# Side-chain edits in an antibody Fv against a DUF2493 domain-containing protein

Target, a DUF2493 domain-containing protein from Pseudomonadota: MTIIVCGGRHFSNYSYLHGFLNCLNIIRPITRIRHGNASGADTYADEWARNLGIPREPCPAHWVRYGKAAGPIRNGDMLSMGDVDLVVAFPGGRGTADMVEQAKAAGVGVILA

Starting Fv: VH: QVQLVQSGAEVKKPGSSVKVSCKASGGSLKGAFISWVRQAPGQGLEWMGWIITTFGLINYAQKFQGRVIITADESSNTAYMELNSLKSEDTAVYYCAKNRGDDVTFYFDPSSFIMEIWGQGTMVTVSS VL: DIVLTQTPLSLPVSLGDQASISCRSSQSFVSGDGETYLHWYLQKPGQSPKLLIYKVSNRASGVPDRFSGSGSGTDFTLKISRVEAEDLGVYFCSQQQLLITFTFGAGTKLELK

Predicted structure:
């Protein structure tokens, strides 16, 4: 499955995130991850996928171009690229909450990890 | 309130299979967490596996991997547990259990895995 | 896998006694939300298990306040301040780890002397 990973920029529990994704991968194989290319959870998810040879799709926000709207726009873009089976949200702030809200509106299921 | 009603007692021979049903009433299994737990006579509780009906996520306890099949049919509002290659040690009461979460949630958090609503149990006896 | 050890396995009481049941886990586990998912169930004779306490100390709906849960790390306790006849049965602790697995203690039978 293709998943979006999100979470806080200050999320620091690398072992928890890797353990969670390892278990999810056993339950239903993860064939691609998509993330916002931020620090914290996004970086740890990218490293997890790299270590396993799983394709990664970093989706950075364009802060210079869109200012405050860059995060929400990028989150919407990650969903509209298509082929998303699940959003996995690790503890985070407003950006994570926005990703969850947009996923629900798009009919994409969310696991709050 | 959601209630879970399970299929009736069964007597099976070793080597056969059993499929226990768990039908929800007063609510929907859409987006639900359904878990299966068994209890051998005079013994404790043993978790077998779960399904999240959203996304078709299914997990089995290692002991039952390869012998148990957990499914759900949203059209009939019924979850199923099938146990294959039955042995006498599989004689037990089989329970389905559901989270309290509502019928329309698109997301799960760790609280979504709490087994709050239980079926009445189904006795499966495996004897030669 | 986590192993849950309950003590005692049998607890004879008189009605009106205080009862205390221990559950010890082989390892500590805290979920991403900072909570410990350690639960208590009561199974009365001939009945399905019933949730009493969830997340260490929270009483489930309809559970009398004579039931209380406590603990942290690897050590957890269920207390009944004044045992009533309807409290007799087998008490199970249960622990949830990640997305993944559930374990039950072997049970503690609360019975009359």
């Amino acid at each position: 499955m293709t998943i979006i990973v999100c979470g806080g920029r200050h999320f620091s529990n690398y072992s928890y995130l890797h353990g969670f994704l390892n278990c999810l991968n056993i339950i239903r194989p993860i064939t691609r991850i998509r993330h916002g290319n931020a620090s914290g959870a996004d970086t740890y998810a990218d490293e997890w996928a790299r270590n396993l040879g799983i394709p990664r799709e970093p989706c950075p926000a364009h802060w210079v171009r869109y200012g405050k709207a860059a995060g929400p726009i990028r989150n919407g873009d990650m969903l509209s690229m298509g082929d998303v089976d699940l959003v996995v949200a690790f503890p985070g702030g407003r950006g994570t909450a926005d990703m969850v809200e947009q996923a629900k509106a798009a009919g994409v299921g969310v696991i709050l990890a | 309130q959601v209630q879970l009603v399970q299929s009736g007692a069964e007597v099976k021979k070793p080597g056969s299979s059993v499929k226990v049903s768990c039908k929800a009433s007063g609510g929907s299994l859409k987006g639900a967490f359904i878990s299966w737990v068994r209890q051998a006579p005079g013994q404790g509780l043993e978790w077998m596996g779960w399904i999240i009906t959203t996304f078709g996520l299914i997990n089995y306890a290692q002991k039952f991997q390869g012998r148990v099949i957990i499914t759900a049919d949203e059209s009939s509002n019924t979850a199923y547990m099938e146990l294959n290659s039955l042995k006498s040690e599989d004689t037990a009461v089989y329970y389905c259990a559901k989270n309290r979460g509502d019928d329309v949630t698109f997301y799960f958090d760790p609280s979504s895995f709490i087994m709050e609503i239980w079926g009445q149990g189904t006795m499966v006896t495996v004897s030669s | 896998d986590i192993v849950l050890t309950q003590t005692p396995l049998s607890l004879p009481v008189s009605l009106g006694d205080q009862a205390s049941i221990s559950c010890r886990s082989s390892q500590s586990f805290v979920s991403g939300d900072g909570e410990t998912y350690l639960h208590w169930y009561l199974q009365k004779p001939g009945q399905s298990p019933k949730l009493l306490i969830y997340k260490v100390s929270n009483r489930a709906s309809g559970v009398p306040d004579r039931f209380s849960g406590s603990g942290s790390g690897t050590d957890f306790t269920l207390k009944i301040s004044r045992v009533e006849a309807e409290d007799l049965g087998v008490y199970f602790c249960s622990q949830q780890q990640l997305l993944i697995t559930f374990t039950f203690g072997a049970g503690t039978k609360l019975e009359l002397k």

The site combines a largely nonpolar helical face (Y16, F20, C23, L24, I27) with a strand (V110 to L112), and the basic residues R28 and K104 lie nearby. In the starting model, CDR-H3 hydrogen-bonds to the strand's backbone, while CDR-H2 and the light chain meet the helical face. All structures and all effects on binding are computed estimates, not measurements.

Binder residues carry the prefix H: (heavy) or L: (light), and target residues carry none. Numbering is sequential along each chain. Each mutant is built from and compared with the reference, the best design so far.

## 1. Mutant at L:29 and L:99

In the prediction, F to P at position L:29 with L to M at position L:99 severely compromises binding. In the reference, L:F29 has no lasting target contact, and L:L99 rests against F20 and L24. The mutant cannot be placed reliably on the target. Proline may distort CDR-L1, or methionine may fit the helix poorly. Neither edit is kept.

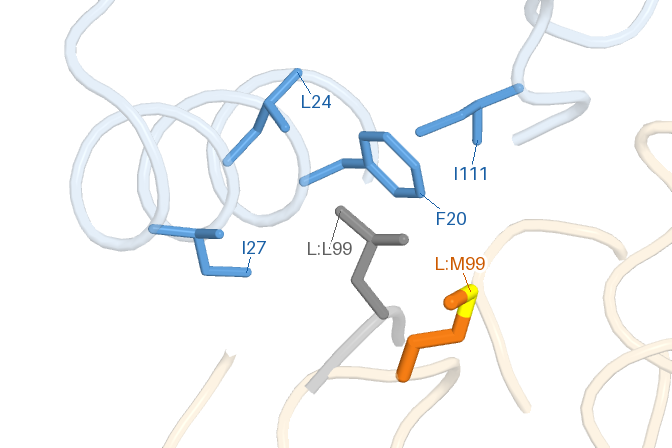
L to M at position L:99, overlaid on the reference pose, with the old side chain gray, the new one orange and target F20, L24, I27 and I111 blue. These views use one predicted model apiece and draw its polar contacts as dashes; the text counts only contacts that most of the models share.

## 2. Mutant at L:98 and L:99

With L to T at position L:98 and L to I at position L:99, the binder is expected to grip more loosely than the reference. The original leucines cover Y16, F20 and L24, and the mutant has no dependable pose. Both replacements branch close to the backbone, which may hinder their reach to the helix. The leucines stay.

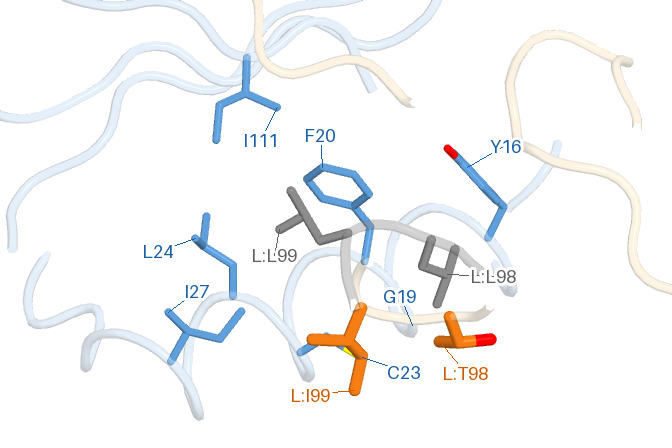
L to T at position L:98 and L to I at position L:99, overlaid on the reference pose near Y16, F20 and L24.

## 3. Mutant at H:108 and H:109

Combining F to I at position H:108 with D to S at position H:109 improves predicted binding. H:I108 preserves the backbone hydrogen bonds to V110 and L112 and adds packing against I111. H:S109 touches L112 as the aspartate does, while H:L57 loses L24. Isoleucine's preference for strands may help, as may removing a charge beside a leucine. This mutant becomes the reference.

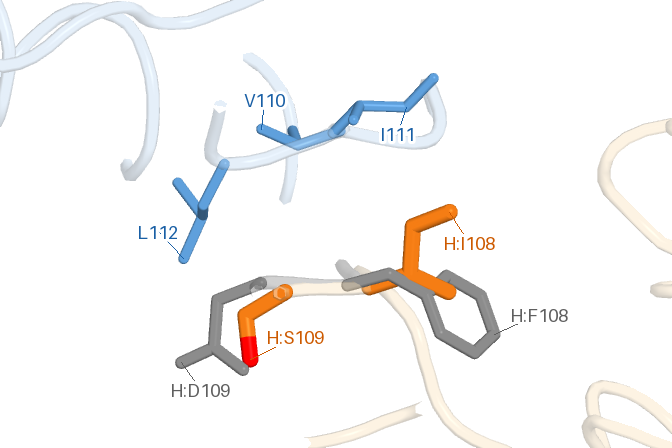
F to I at position H:108 and D to S at position H:109, beside V110, I111 and L112.

## 4. Mutant at H:102, H:104 and H:105

When D to S at position H:102, V to D at position H:104 and T to S at position H:105 are introduced, the modelled complex is tighter. Neither the old residues nor the new serines engage the target steadily, but H:D104 forms a salt bridge with K104. That charge pairing is the likeliest explanation, although it is not tested alone. All three edits carry forward.

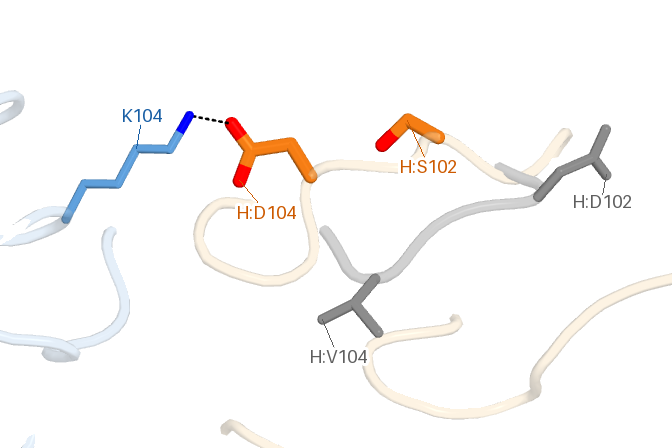
V to D at position H:104 and D to S at position H:102, shown with K104, with the earlier binder overlaid on the new pose.

## 5. Mutant at H:50 and H:107

By computation, W to L at position H:50 with Y to L at position H:107 greatly impairs binding. H:W50 leans on I27, a contact the smaller leucine does not hold. H:L107 still meets K104, V110 and L112. Elsewhere, H:F55 loses V110 and I111, while H:F106 gains G109. The losses suggest that tryptophan helps seat CDR-H2, but either edit could contribute. The reference stands.

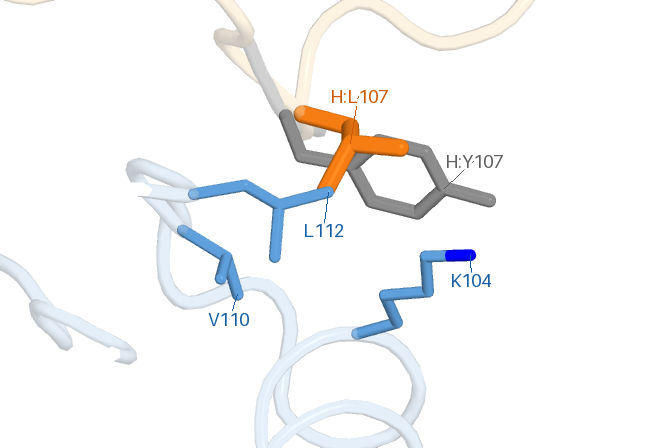
Y to L at position H:107, beside K104, V110 and L112.

## 6. Mutant at H:56 and H:107

After G to D at position H:56 and Y to V at position H:107, the binder is predicted to hold the target more tightly. H:G56 only grazes R28, whereas H:D56 packs against it, plausibly aided by opposite charges, though no salt bridge appears. H:V107 keeps K104 and L112 and gives up V110, so an aromatic ring seems dispensable here. Both edits enter the reference.

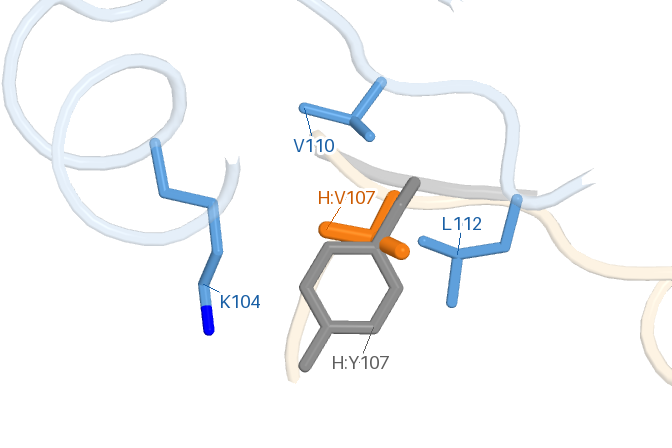
Y to V at position H:107, beside K104, V110 and L112.

## 7. Mutant at H:56 and H:57

Pairing D to G at position H:56 with L to S at position H:57 sharply weakens predicted binding. Glycine gives up the packing on R28. H:L57 lies against I27 and R28, but the small, polar serine only brushes I27. H:F55 also loses V110 and its backbone hydrogen bond to R28. Earlier references tolerate H:G56, which suggests that losing the leucine accounts for much of the drop. Both edits are discarded.

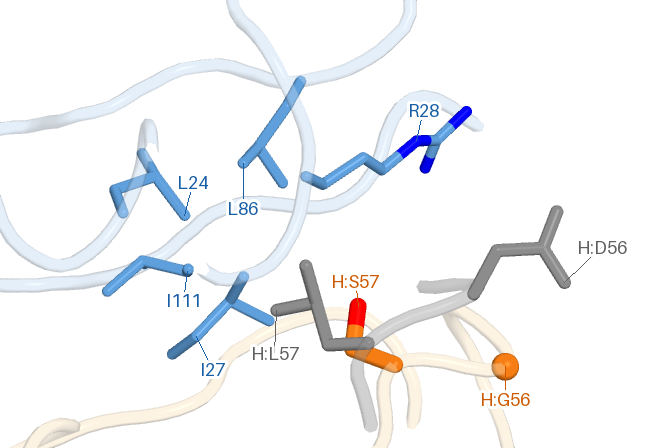
D to G at position H:56 and L to S at position H:57, near L24, I27 and R28.

## 8. Mutant at H:110

When P to I at position H:110 is introduced, the complex is predicted to be about as tight as before. Proline scarcely reaches L112. Isoleucine, which has the backbone NH that proline lacks, hydrogen-bonds to the L112 backbone and packs against F20 and A113, and H:V107 gains V110. However, H:I108 loses I111 and L:G32 loses its bond to Y16, possibly cancelling the gains. Proline is retained.

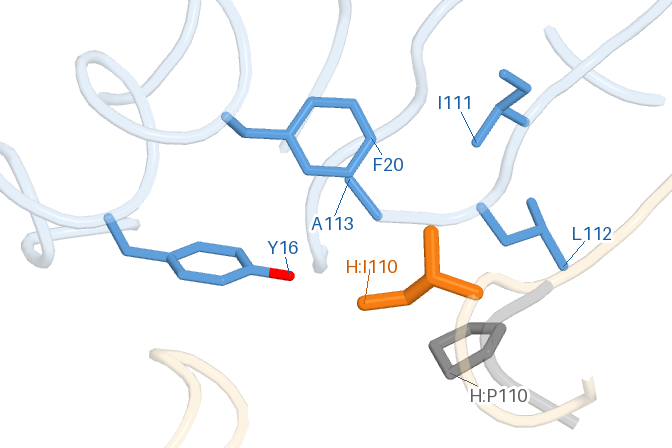
P to I at position H:110, near F20, L112 and A113.

## 9. Mutant at H:55 and H:107

In the model, F to Q at position H:55 with V to F at position H:107 strongly compromises binding. H:F55 spans L86, G109, V110 and I111, whereas polar glutamine keeps only L86 and the backbone bond to R28. H:F107 adds V100 and V110 to that position's contacts. Lost nonpolar coverage at H:55 is a plausible cause, though a cost from the bulkier H:107 cannot be excluded. Neither edit is kept.

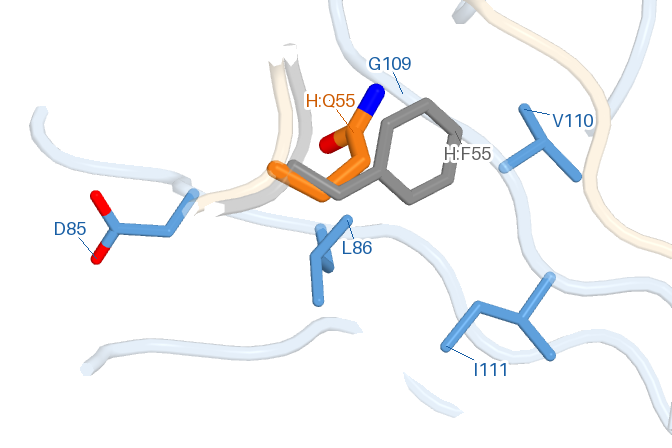
F to Q at position H:55, near L86, G109, V110 and I111.

## 10. Mutant at H:108, H:109 and L:33

With I to L at position H:108, S to N at position H:109 and D to S at position L:33, the expected grip is looser. Both heavy-chain positions keep their strand contacts. L:S33 loses a marginal contact with A113, and L:L99 loses I27, which it touches in the reference. These small changes do not clearly explain the decline. The reference is unchanged.

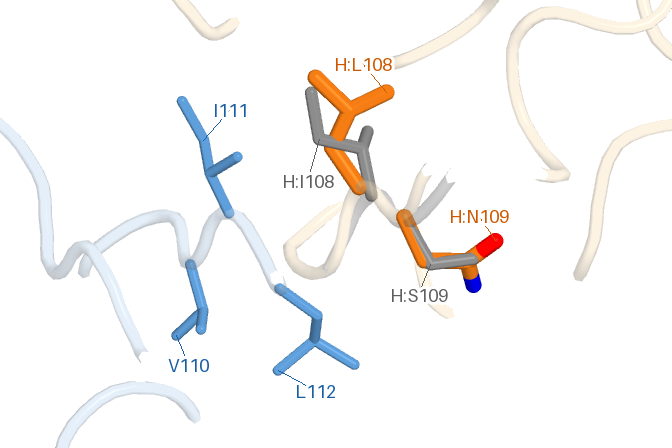
I to L at position H:108 and S to N at position H:109, beside V110, I111 and L112.

## 11. Mutant at H:106

The edit F to L at position H:106 improves computed binding. Leucine retains the contact with G107 and the backbone bond to V110, and adds packing against K104 and G109. The smaller aliphatic side chain probably settles closer to this glycine-containing loop than a rigid ring can. The gain belongs to this edit alone, and it joins the reference.

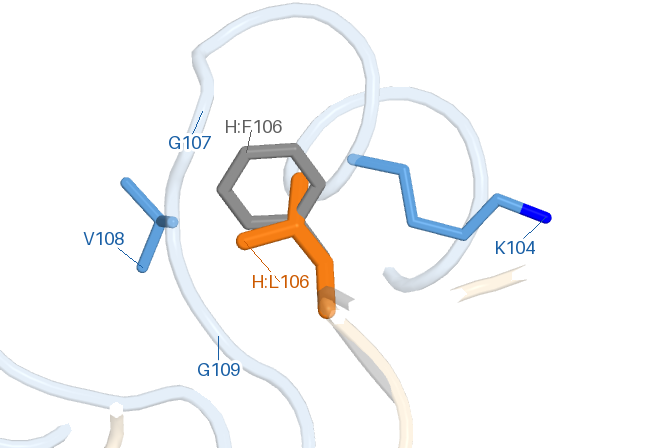
F to L at position H:106, near K104, G107, V108 and G109.

## 12. Mutant at L:32 and L:100

When G to S at position L:32 and I to L at position L:100 are introduced, modelled affinity is essentially unchanged. L:G32 hydrogen-bonds to Y16 through its backbone. Serine also bonds to Y16, packs against Y16 and P91, and bonds to the A113 backbone. L:L100 meets C23 as isoleucine does. The added polar contact may only repay the cost of displacing water. Neither edit is adopted.

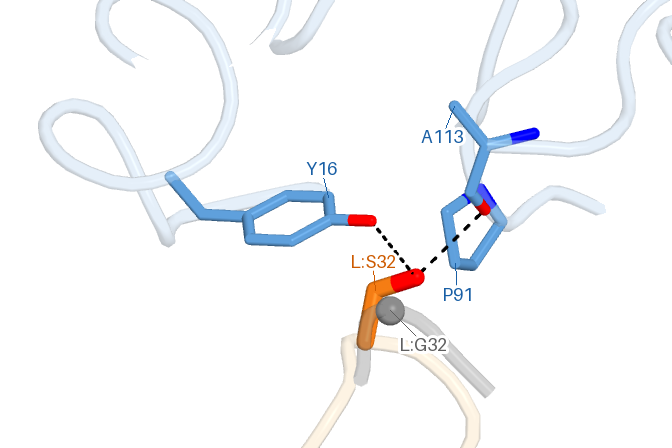
G to S at position L:32, near Y16, P91 and A113.

## 13. Mutant at H:110 and L:33

In the prediction, P to I at position H:110 with D to Y at position L:33 appears roughly neutral. H:I110 again adds F20, A113 and a backbone bond to L112. L:Y33 trades a faint contact with A113 for packing on P91. H:L57, H:V107 and L:L99 gain L24, V110 and C23, respectively. L:G32 again loses its bond to Y16, which may offset the added packing. The reference stands.

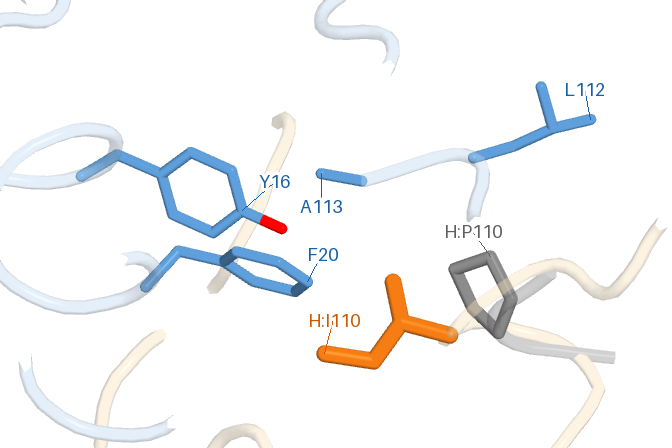
P to I at position H:110, near Y16, F20, L112 and A113.

## 14. Mutant at L:32, L:98 and L:100

After G to S at position L:32, L to E at position L:98 and I to L at position L:100, the predicted grip roughly matches the reference. L:S32 touches Y16 and P91 and bonds to the A113 backbone instead of Y16. L:L98 lies against F20 in the reference, and glutamate preserves that contact, presumably through its methylene groups. L:L100 adds I27, but L:L99 loses L24 and I27, and H:D104 loses its packing on K104. Gains and losses seem to balance, and no edit is kept.

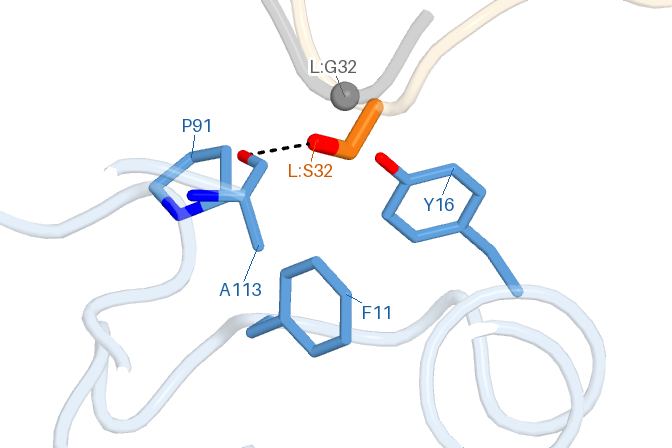
G to S at position L:32, shown with F11, Y16, P91 and A113.

## 15. Mutant at H:103 and L:32

Combining D to E at position H:103 with G to S at position L:32 has little effect on predicted binding. Neither acid at H:103 engages the target steadily. L:S32 packs against Y16 and exchanges glycine's bond to that residue for one to the A113 backbone, apparently an even trade. The reference is retained.

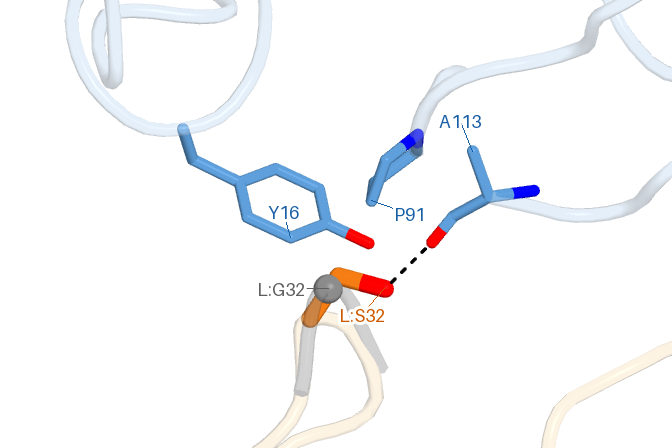
G to S at position L:32, beside Y16, P91 and A113.

## Best design and what the predictions favor

Mutant 11 is the best design overall: VH: QVQLVQSGAEVKKPGSSVKVSCKASGGSLKGAFISWVRQAPGQGLEWMGWIITTFDLINYAQKFQGRVIITADESSNTAYMELNSLKSEDTAVYYCAKNRGSDDSLVISPSSFIMEIWGQGTMVTVSS VL: DIVLTQTPLSLPVSLGDQASISCRSSQSFVSGDGETYLHWYLQKPGQSPKLLIYKVSNRASGVPDRFSGSGSGTDFTLKISRVEAEDLGVYFCSQQQLLITFTFGAGTKLELK

It carries H:D56, H:S102, H:D104, H:S105, H:L106, H:V107, H:I108 and H:S109, with the light chain unchanged. Its interface is modelled with confidence, and its predicted binding is far better than that of the starting Fv.

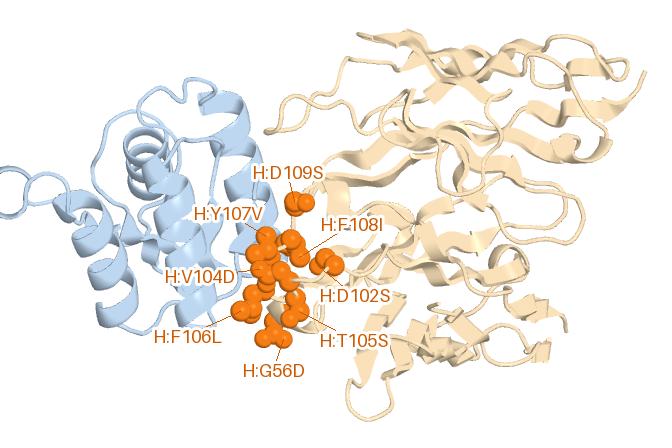
The final complex, with the target pale blue, the binder pale orange and side chains that differ from the start as orange spheres.

The predictions favor a CDR-H3 that pairs with the backbone of V110 and L112 and presents aliphatic side chains: leucine at H:106, valine at H:107 and isoleucine at H:108, followed by a small, neutral H:S109. They also favor acids facing the basic residues, with H:D104 at K104 and H:D56 at R28. Of these choices, only H:L106 is tested alone.

Around that strand, the models prefer sizeable nonpolar residues: H:W50 and H:L57 on I27, H:F55 across L86 and I111, and L:L99 on F20 and L24. Every mutant replacing one of these binds worse in prediction, though always alongside another edit, so shrinking or reshaping them, or making them polar, is best avoided. Extra contacts from H:110, L:32 and L:33 bring no predicted gain in the combinations tried.